A loop leucine lies at the heart of this site on a bacterial protein tyrosine phosphatase, where it meets both the helix and the sheet of a 63-residue minibinder.

Target: MELTAPYDNPYQGDTARVLFVCSVGLLRSPTAAAYFSGQGYNTRSCGSSVGMALIPISANLIEWAHQIVFMRYENKRETLALFQESDTVRDAIERKSVVFGIEDDFNYMQPELISELESCKHKLISVSRS

Starting binder: DAVRVLRRVLSKYDVLWVMQLKFERRGDFLYINLLVKLADGRTLEIDFYRDGNVDTVFVREKQ

In silico complex, binder last:
């Protein structure tokens, strides 16, 4: 396994790779991934509650990402706690992350959630890496 | 644990995000319908059934 290579989709080129993280990875983060994928980003979603998430956050996902977006700060805190014994992974999380601050009050693809995501778009890196 | 079984099935694919999760539970019966988006653009649909001690999983790759 190559830690710095894209997953099995090698055609992502210079397109920004963005990992969206919420608690269980079912509502906010997959909505964000789908929405920003439509805007040209290379996106994935996962959950920071690794006992419950179907796609739990992992070191491979953290390495894959150019940017990591946590829906709330507690998602970042939970993720940092998972990697207490790896300074390298924790440094990558700190270097790559932003927090959108979107509450757990929305259903998947709810229009109000889309509006909240659009309002946070300015926190994303450019879709084309320079 | 149904989450563990689903994770094992999903681990065979490059999954981008979960598109849909529906479930039904009555006594010892559990049904889960899961749709996920794959990195190659396809949609994977998984049906999981638990009836007592018997688990059955169906996987369909959709385009």
């Amino acid at each position: 396994m190559e830690l710095t290579a894209p997953y099995d989709n090698p055609y992502q080129g210079d397109t920004a790779r963005v990992l969206f993280v919420c608690s269980v990875g079912l509502l906010r983060s997959p909505t964000a991934a789908a929405y920003f994928s439509g805007q040209g980003y290379n996106t994935r979603s996962c959950g920071s509650s690794v006992g419950m998430a179907l796609i739990p956050i992992s070191a491979n996902l953290i390495e894959w990402a150019h940017q990591i977006v946590f829906m709330r700060y507690e998602n970042k805190r939970e993720t940092l706690a998972l990697f207490q014994e790896s300074d390298t992974v924790r440094d990558a999380i700190e270097r790559k992350s932003v927090v959108f601050g979107i509450e757990d009050d929305f259903n998947y693809m709810q229009p109000e959630l889309i509006s909240e995501l659009e309002s946070c778009k300015h926190k994303l890196i450019s879709v084309s890496r320079s | 644990d149904a989450v563990r079984v689903l994770r094992r099935v999903l681990s065979k694919y490059d999954v981008l995000w979960v598109m849909q999760l529906k479930f039904e539970r009555r006594g010892d019966f559990l049904y889960i319908n899961l749709l996920v988006k794959l990195a190659d653009g396809r949609t994977l649909e998984i049906d999981f059934y638990r009836d007592g001690n018997v688990d059955t999983v169906f996987v369909r790759e959709k385009q």

Every structure and effect described here comes from computational prediction, not measurement. Each candidate changes the binder and is compared with the reference, the best design so far.

What happens with lysine in place of Arg7, in the first helix, and valine in place of Leu21, in the first strand?

Prediction: A large loss. Arg7 hydrogen-bonds to the backbone of target Val50 and Ala53 and rests on Leu54, while binder Leu21 touches target Leu26. The candidate has no reliable placement. Lysine offers fewer hydrogen-bond donors and valine less reach, so either could be responsible.

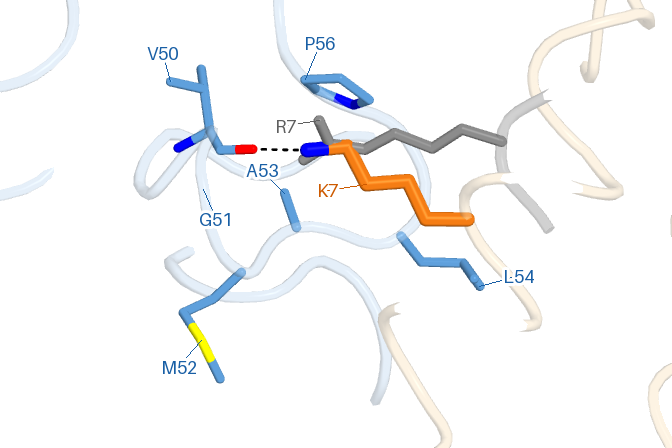
Lysine (orange) in place of Arg7 (gray), with target residues including Val50, Ala53 and Leu54 in blue. Only one of the repeated predictions is pictured each time, with dashes for its possible hydrogen bonds; only those that persist from model to model count as bonds in the text.

What about valine in place of Leu38, in the second strand?

Prediction: The ranking is essentially unchanged. Neither hydrophobic side chain keeps contact with the target, and the starting design remains the reference.

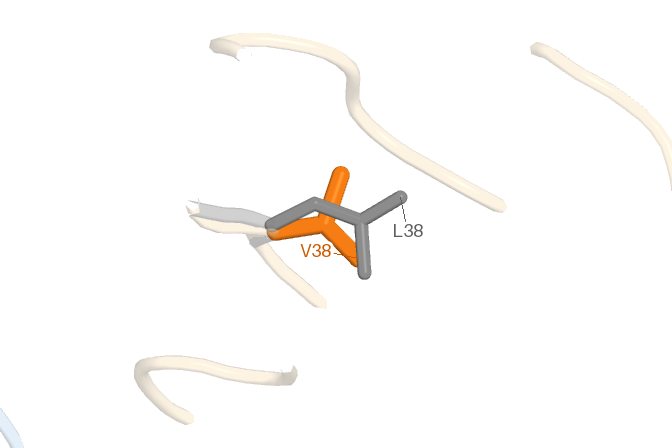
Valine in place of Leu38, with no target residue near enough to draw.

How does leucine in place of Arg7 fare alongside threonine in place of first-strand Val18?

Prediction: It ranks far lower, and its docking is uncertain. Leucine cannot supply arginine's side-chain hydrogen bonds, and threonine puts a hydroxyl where valine meets the nonpolar target Leu26. Both are plausible costs.

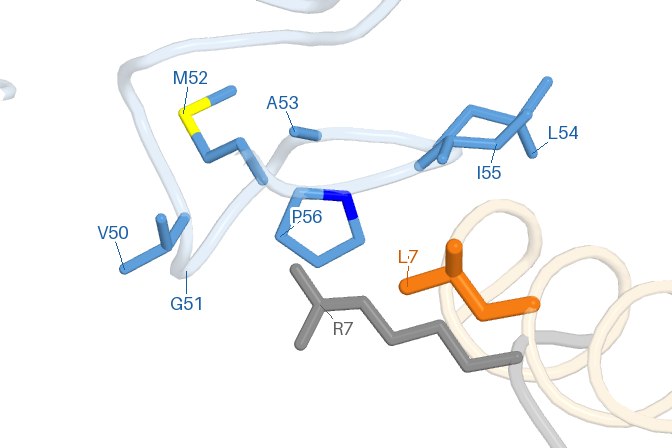
Leucine in place of Arg7, beside target Val50 through Pro56.

What follows from histidine in place of helical Leu10 and tyrosine in place of first-strand Trp17?

Prediction: The calculation strongly disfavors the pair and finds no convincing complex. Leu10 only grazes target Leu54, whereas Trp17 covers target Pro30, Ala33, Ala34 and Ser37. A smaller ring may cover that patch poorly, though histidine could also contribute.

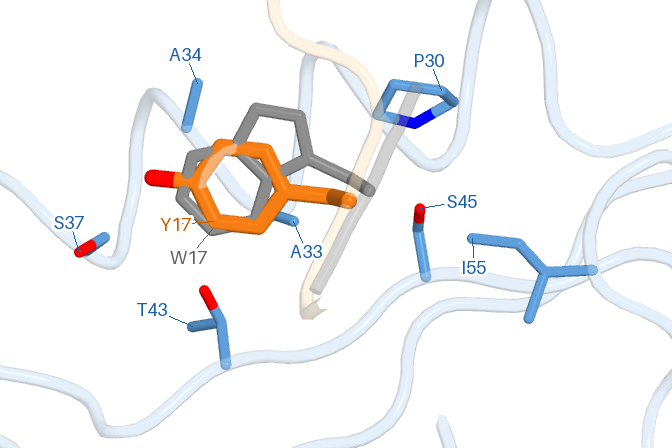
Tyrosine in place of Trp17, near target Pro30, Ala33, Ala34 and Ser37.

How do tyrosine in place of helical Leu6 and methionine in place of loop residue Asp14 compare with the reference?

Prediction: They rank lower, with no dependable arrangement. Leu6 lies against target Leu54, and Asp14 touches target Tyr7 and forms a salt bridge with Arg44. Lost charge or added bulk could explain the result.

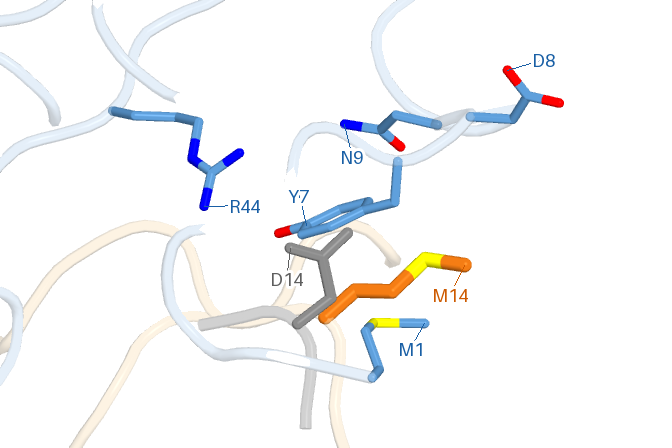
Methionine in place of Asp14, near target Tyr7 and Arg44.

And glutamate in place of Asp14, alone?

Prediction: A large loss, leaving the binder's position unresolved. Glutamate keeps the charge that complements target Arg44, so its extra length or flexibility presumably fits poorly in this design.

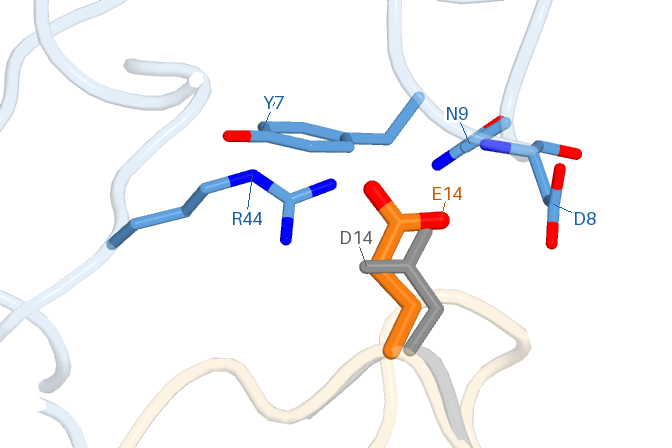
Glutamate in place of Asp14, overlaid on the earlier pose near target Tyr7 and Arg44.

What comes of tryptophan in place of Arg7 with phenylalanine in place of Leu21?

Prediction: The pair is expected to impair binding. Trp7 lies against target Leu54, Ile55 and Pro56, and Phe21 reaches target Leu54 as well as Leu26. Arginine's hydrogen bonds are gone, however, and the added packing may not repay them.

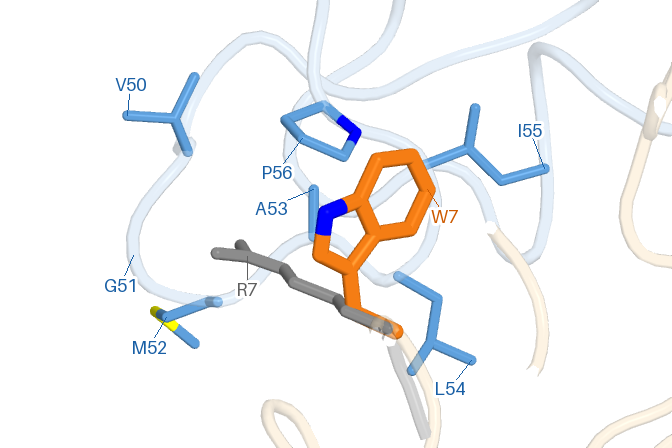
Tryptophan in place of Arg7, beside target Leu54, Ile55 and Pro56.

What does tyrosine in place of Leu16 do in the first strand?

Prediction: It ranks far lower and yields no trustworthy complex. Leu16 leans on target Arg44 and hydrogen-bonds, backbone to backbone, with Ser45. A bulky ring may disturb this close pairing.

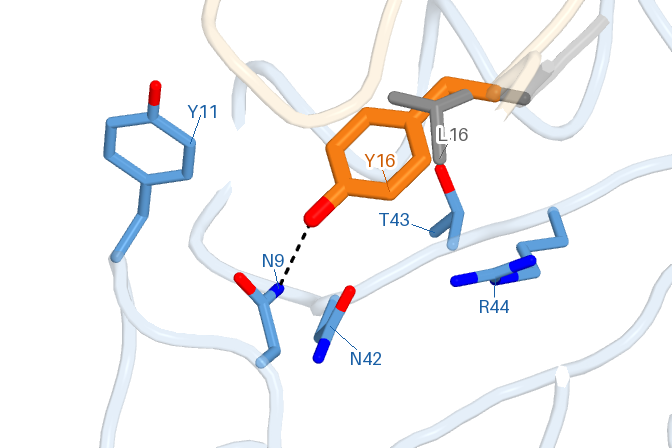
Tyrosine in place of Leu16, near target Asn42, Thr43 and Arg44.

How about aspartate in place of Leu10?

Prediction: A large loss, with no settled binding mode. Although Leu10 only brushes target Leu54, a charge may be costly beside that nonpolar group, and aspartate also tends to weaken helices.

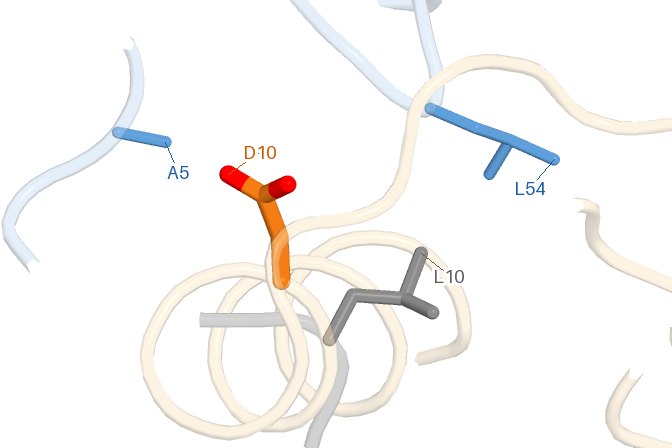
Aspartate in place of Leu10, near target Ala5 and Leu54.

What is the effect of arginine in place of Phe23, in the first strand?

Prediction: A gain, and this candidate becomes the reference. Neither residue consistently touches the target, so the contacts do not explain it.

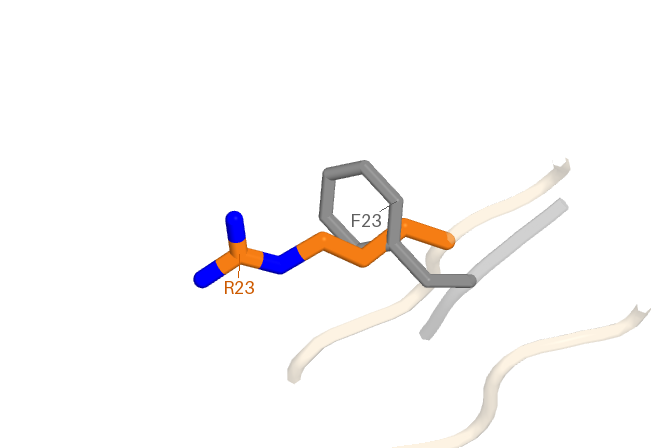
Arginine in place of Phe23, with no target residue close by.

With Arg23 carried forward, what about valine in place of Leu38 plus isoleucine in place of the binder's fourth-strand Val54?

Prediction: The calculation disfavors them. Neither position engages the target before or after, but binder Val15 loses a backbone hydrogen bond to target Arg44, suggesting an indirect effect.

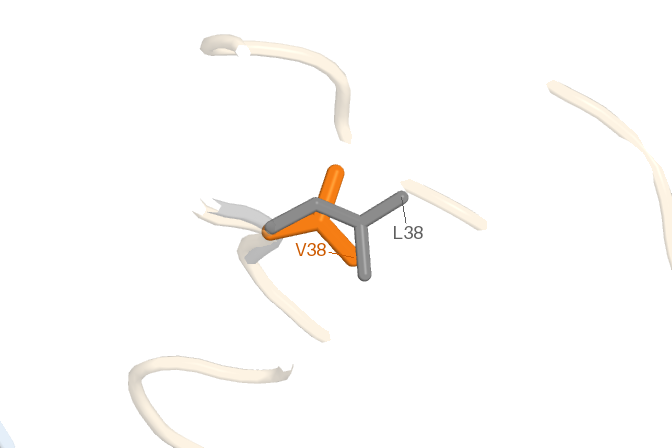
Valine in place of Leu38, with no target residue in drawing range.

How does isoleucine in place of Ser11 fare in the first helix?

Prediction: It ranks far lower, and the binder cannot be placed reliably. Ser11 has no lasting target contact, so the cause is unclear.

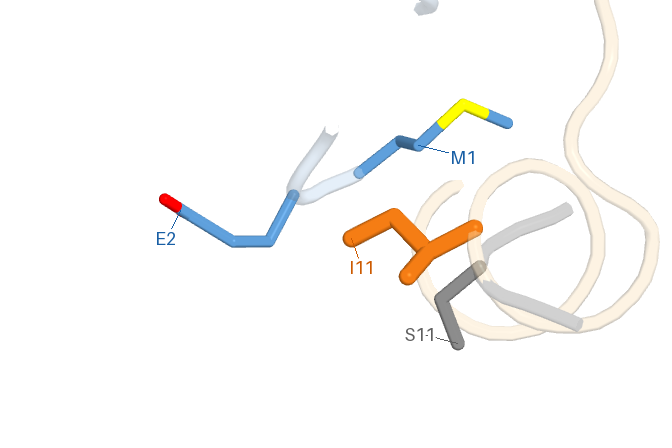
Isoleucine in place of Ser11, overlaid on the earlier pose near target Met1 and Glu2.

What does valine in place of Leu38 do alone in the present reference?

Prediction: A large loss. Position 38 still makes no stable target contact, yet the bond from binder Val15 to target Arg44 again disappears. The same change is neutral with Phe23, so its effect appears to depend on the surrounding sequence.

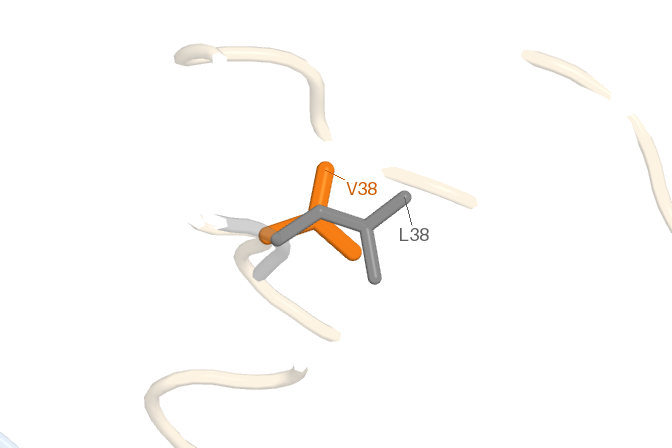
Valine in place of Leu38, without nearby target residues.

What if valine in place of Leu38 accompanies tyrosine in place of third-strand Glu45?

Prediction: A large gain, and both changes join Arg23 in the new reference. Neither position holds a target contact before or after, but the interface shifts. Binder Val3, Leu10 and Met19 gain packing against target Met52, Leu54 and Pro30, respectively, while Trp17 leaves target Ser37 and Leu21 leaves target Leu26. Only Tyr45 distinguishes this candidate from the previous one, so it earns the credit in this background, perhaps by altering how the binder's sheet and helix settle.

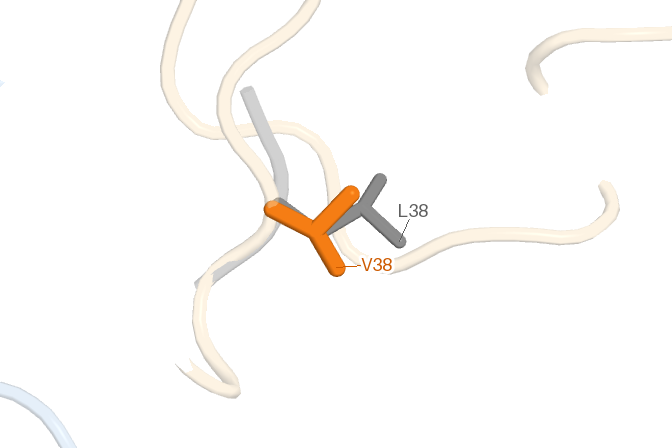
Valine in place of Leu38, too far from the target for any of its residues to appear.

How do glutamate in place of Asp14 and glutamine in place of Leu16 fare together?

Prediction: They rank lower. Glu14 keeps the salt bridge to target Arg44 and adds packing with target Leu3 and Tyr7. Gln16 retains leucine's contacts and hydrogen-bonds to the backbone of target Thr43. However, binder Val15 loses its bond to target Arg44, which may outweigh these additions.

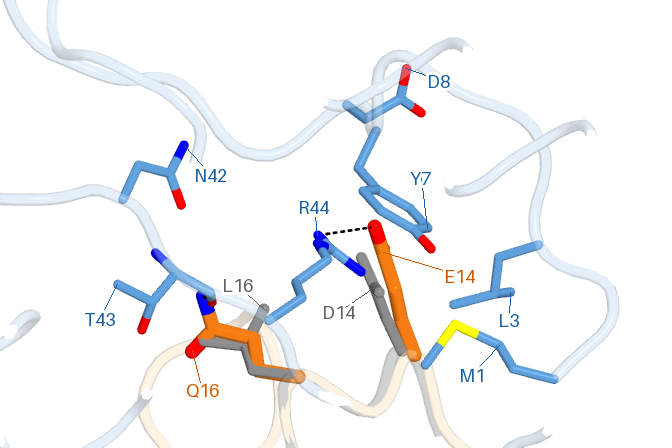
Glutamine in place of Leu16 and glutamate in place of Asp14, near target Leu3, Tyr7, Thr43 and Arg44.

What results from isoleucine in place of Val18 and methionine in place of Leu21?

Prediction: A large loss. Ile18 keeps valine's partners, target Leu26, Leu54 and Ile55, while position 21 moves from target Tyr108 to Leu26. Binder Trp17 regains target Ser37, but binder Val3 and Met19 lose target Met52 and Pro30, and Val15 loses its hydrogen bond. The longer side chains may nudge the binder out of position.

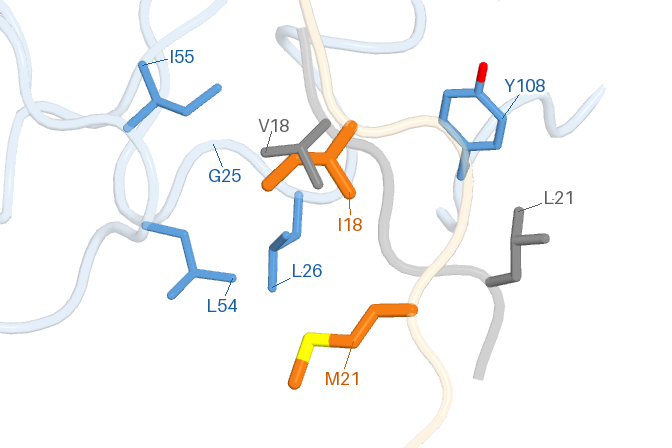
Isoleucine in place of Val18 and methionine in place of Leu21, near target Leu26, Leu54, Ile55 and Tyr108.

What about aspartate in place of helical Val3 with isoleucine in place of first-strand Gln20?

Prediction: The calculation strongly disfavors this candidate and leaves its docking uncertain. Val3 touches target Met52 and Leu54, a poor setting for a charge. Gln20 lies against target Leu26 and pairs with its backbone, which a branched side chain might disturb. The two effects cannot be separated.

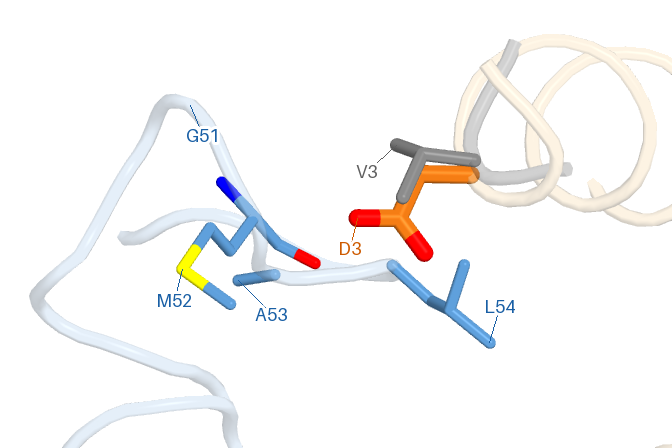
Aspartate in place of Val3, overlaid on the earlier pose near target Met52 and Leu54.

What happens with glutamate in place of Arg7 and valine in place of loop residue Ala39?

Prediction: The pair ranks far lower, without a credible complex. Glutamate cannot donate arginine's hydrogen bonds to target Val50 and Ala53. That seems the likelier cause, since Ala39 only skims target Tyr11, but neither change is tested alone.

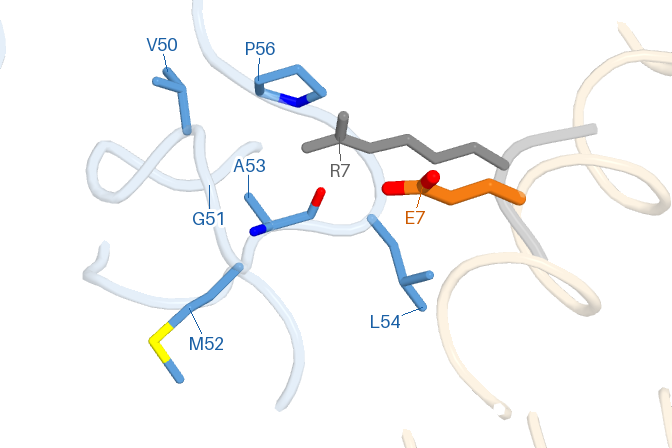
Glutamate in place of Arg7, near target Val50, Ala53, Leu54 and Pro56.

The best design overall carries arginine in place of Phe23, valine in place of Leu38 and tyrosine in place of Glu45, and it ranks far higher than the start.

Final binder: DAVRVLRRVLSKYDVLWVMQLKRERRGDFLYINLLVKVADGRTLYIDFYRDGNVDTVFVREKQ

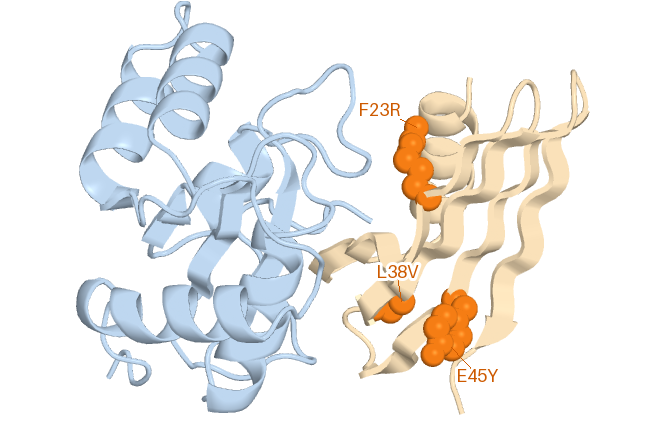
The final complex, with the target pale blue, the binder pale orange and the changed side chains as orange spheres.

The predictions favor a binder that surrounds target Leu54 with aliphatic side chains, here Val3, Leu6, Leu10, Val18 and Leu34. Binder Trp17 spreads a broad ring over target Pro30, Ala33 and Ala34, while the hydrophobic Met19 and Leu21 reach target Tyr108. The favored polar anchors are arginine at position 7, for the backbone of target Val50 and Ala53, and aspartate at 14, for target Arg44. Binder Val15, Leu16 and Gln20 add backbone hydrogen bonds to target Arg44, Ser45 and Leu26.

The calculations disfavor aspartate at binder position 10, isoleucine at 11, glutamate at 14 and tyrosine at 16. Every candidate replacing Arg7, Trp17 or Val18 also ranks lower, though always with a second change. The predicted gains come from sheet positions without steady target contact, which argues for preserving the contact residues and exploring combinations in the fold that supports them.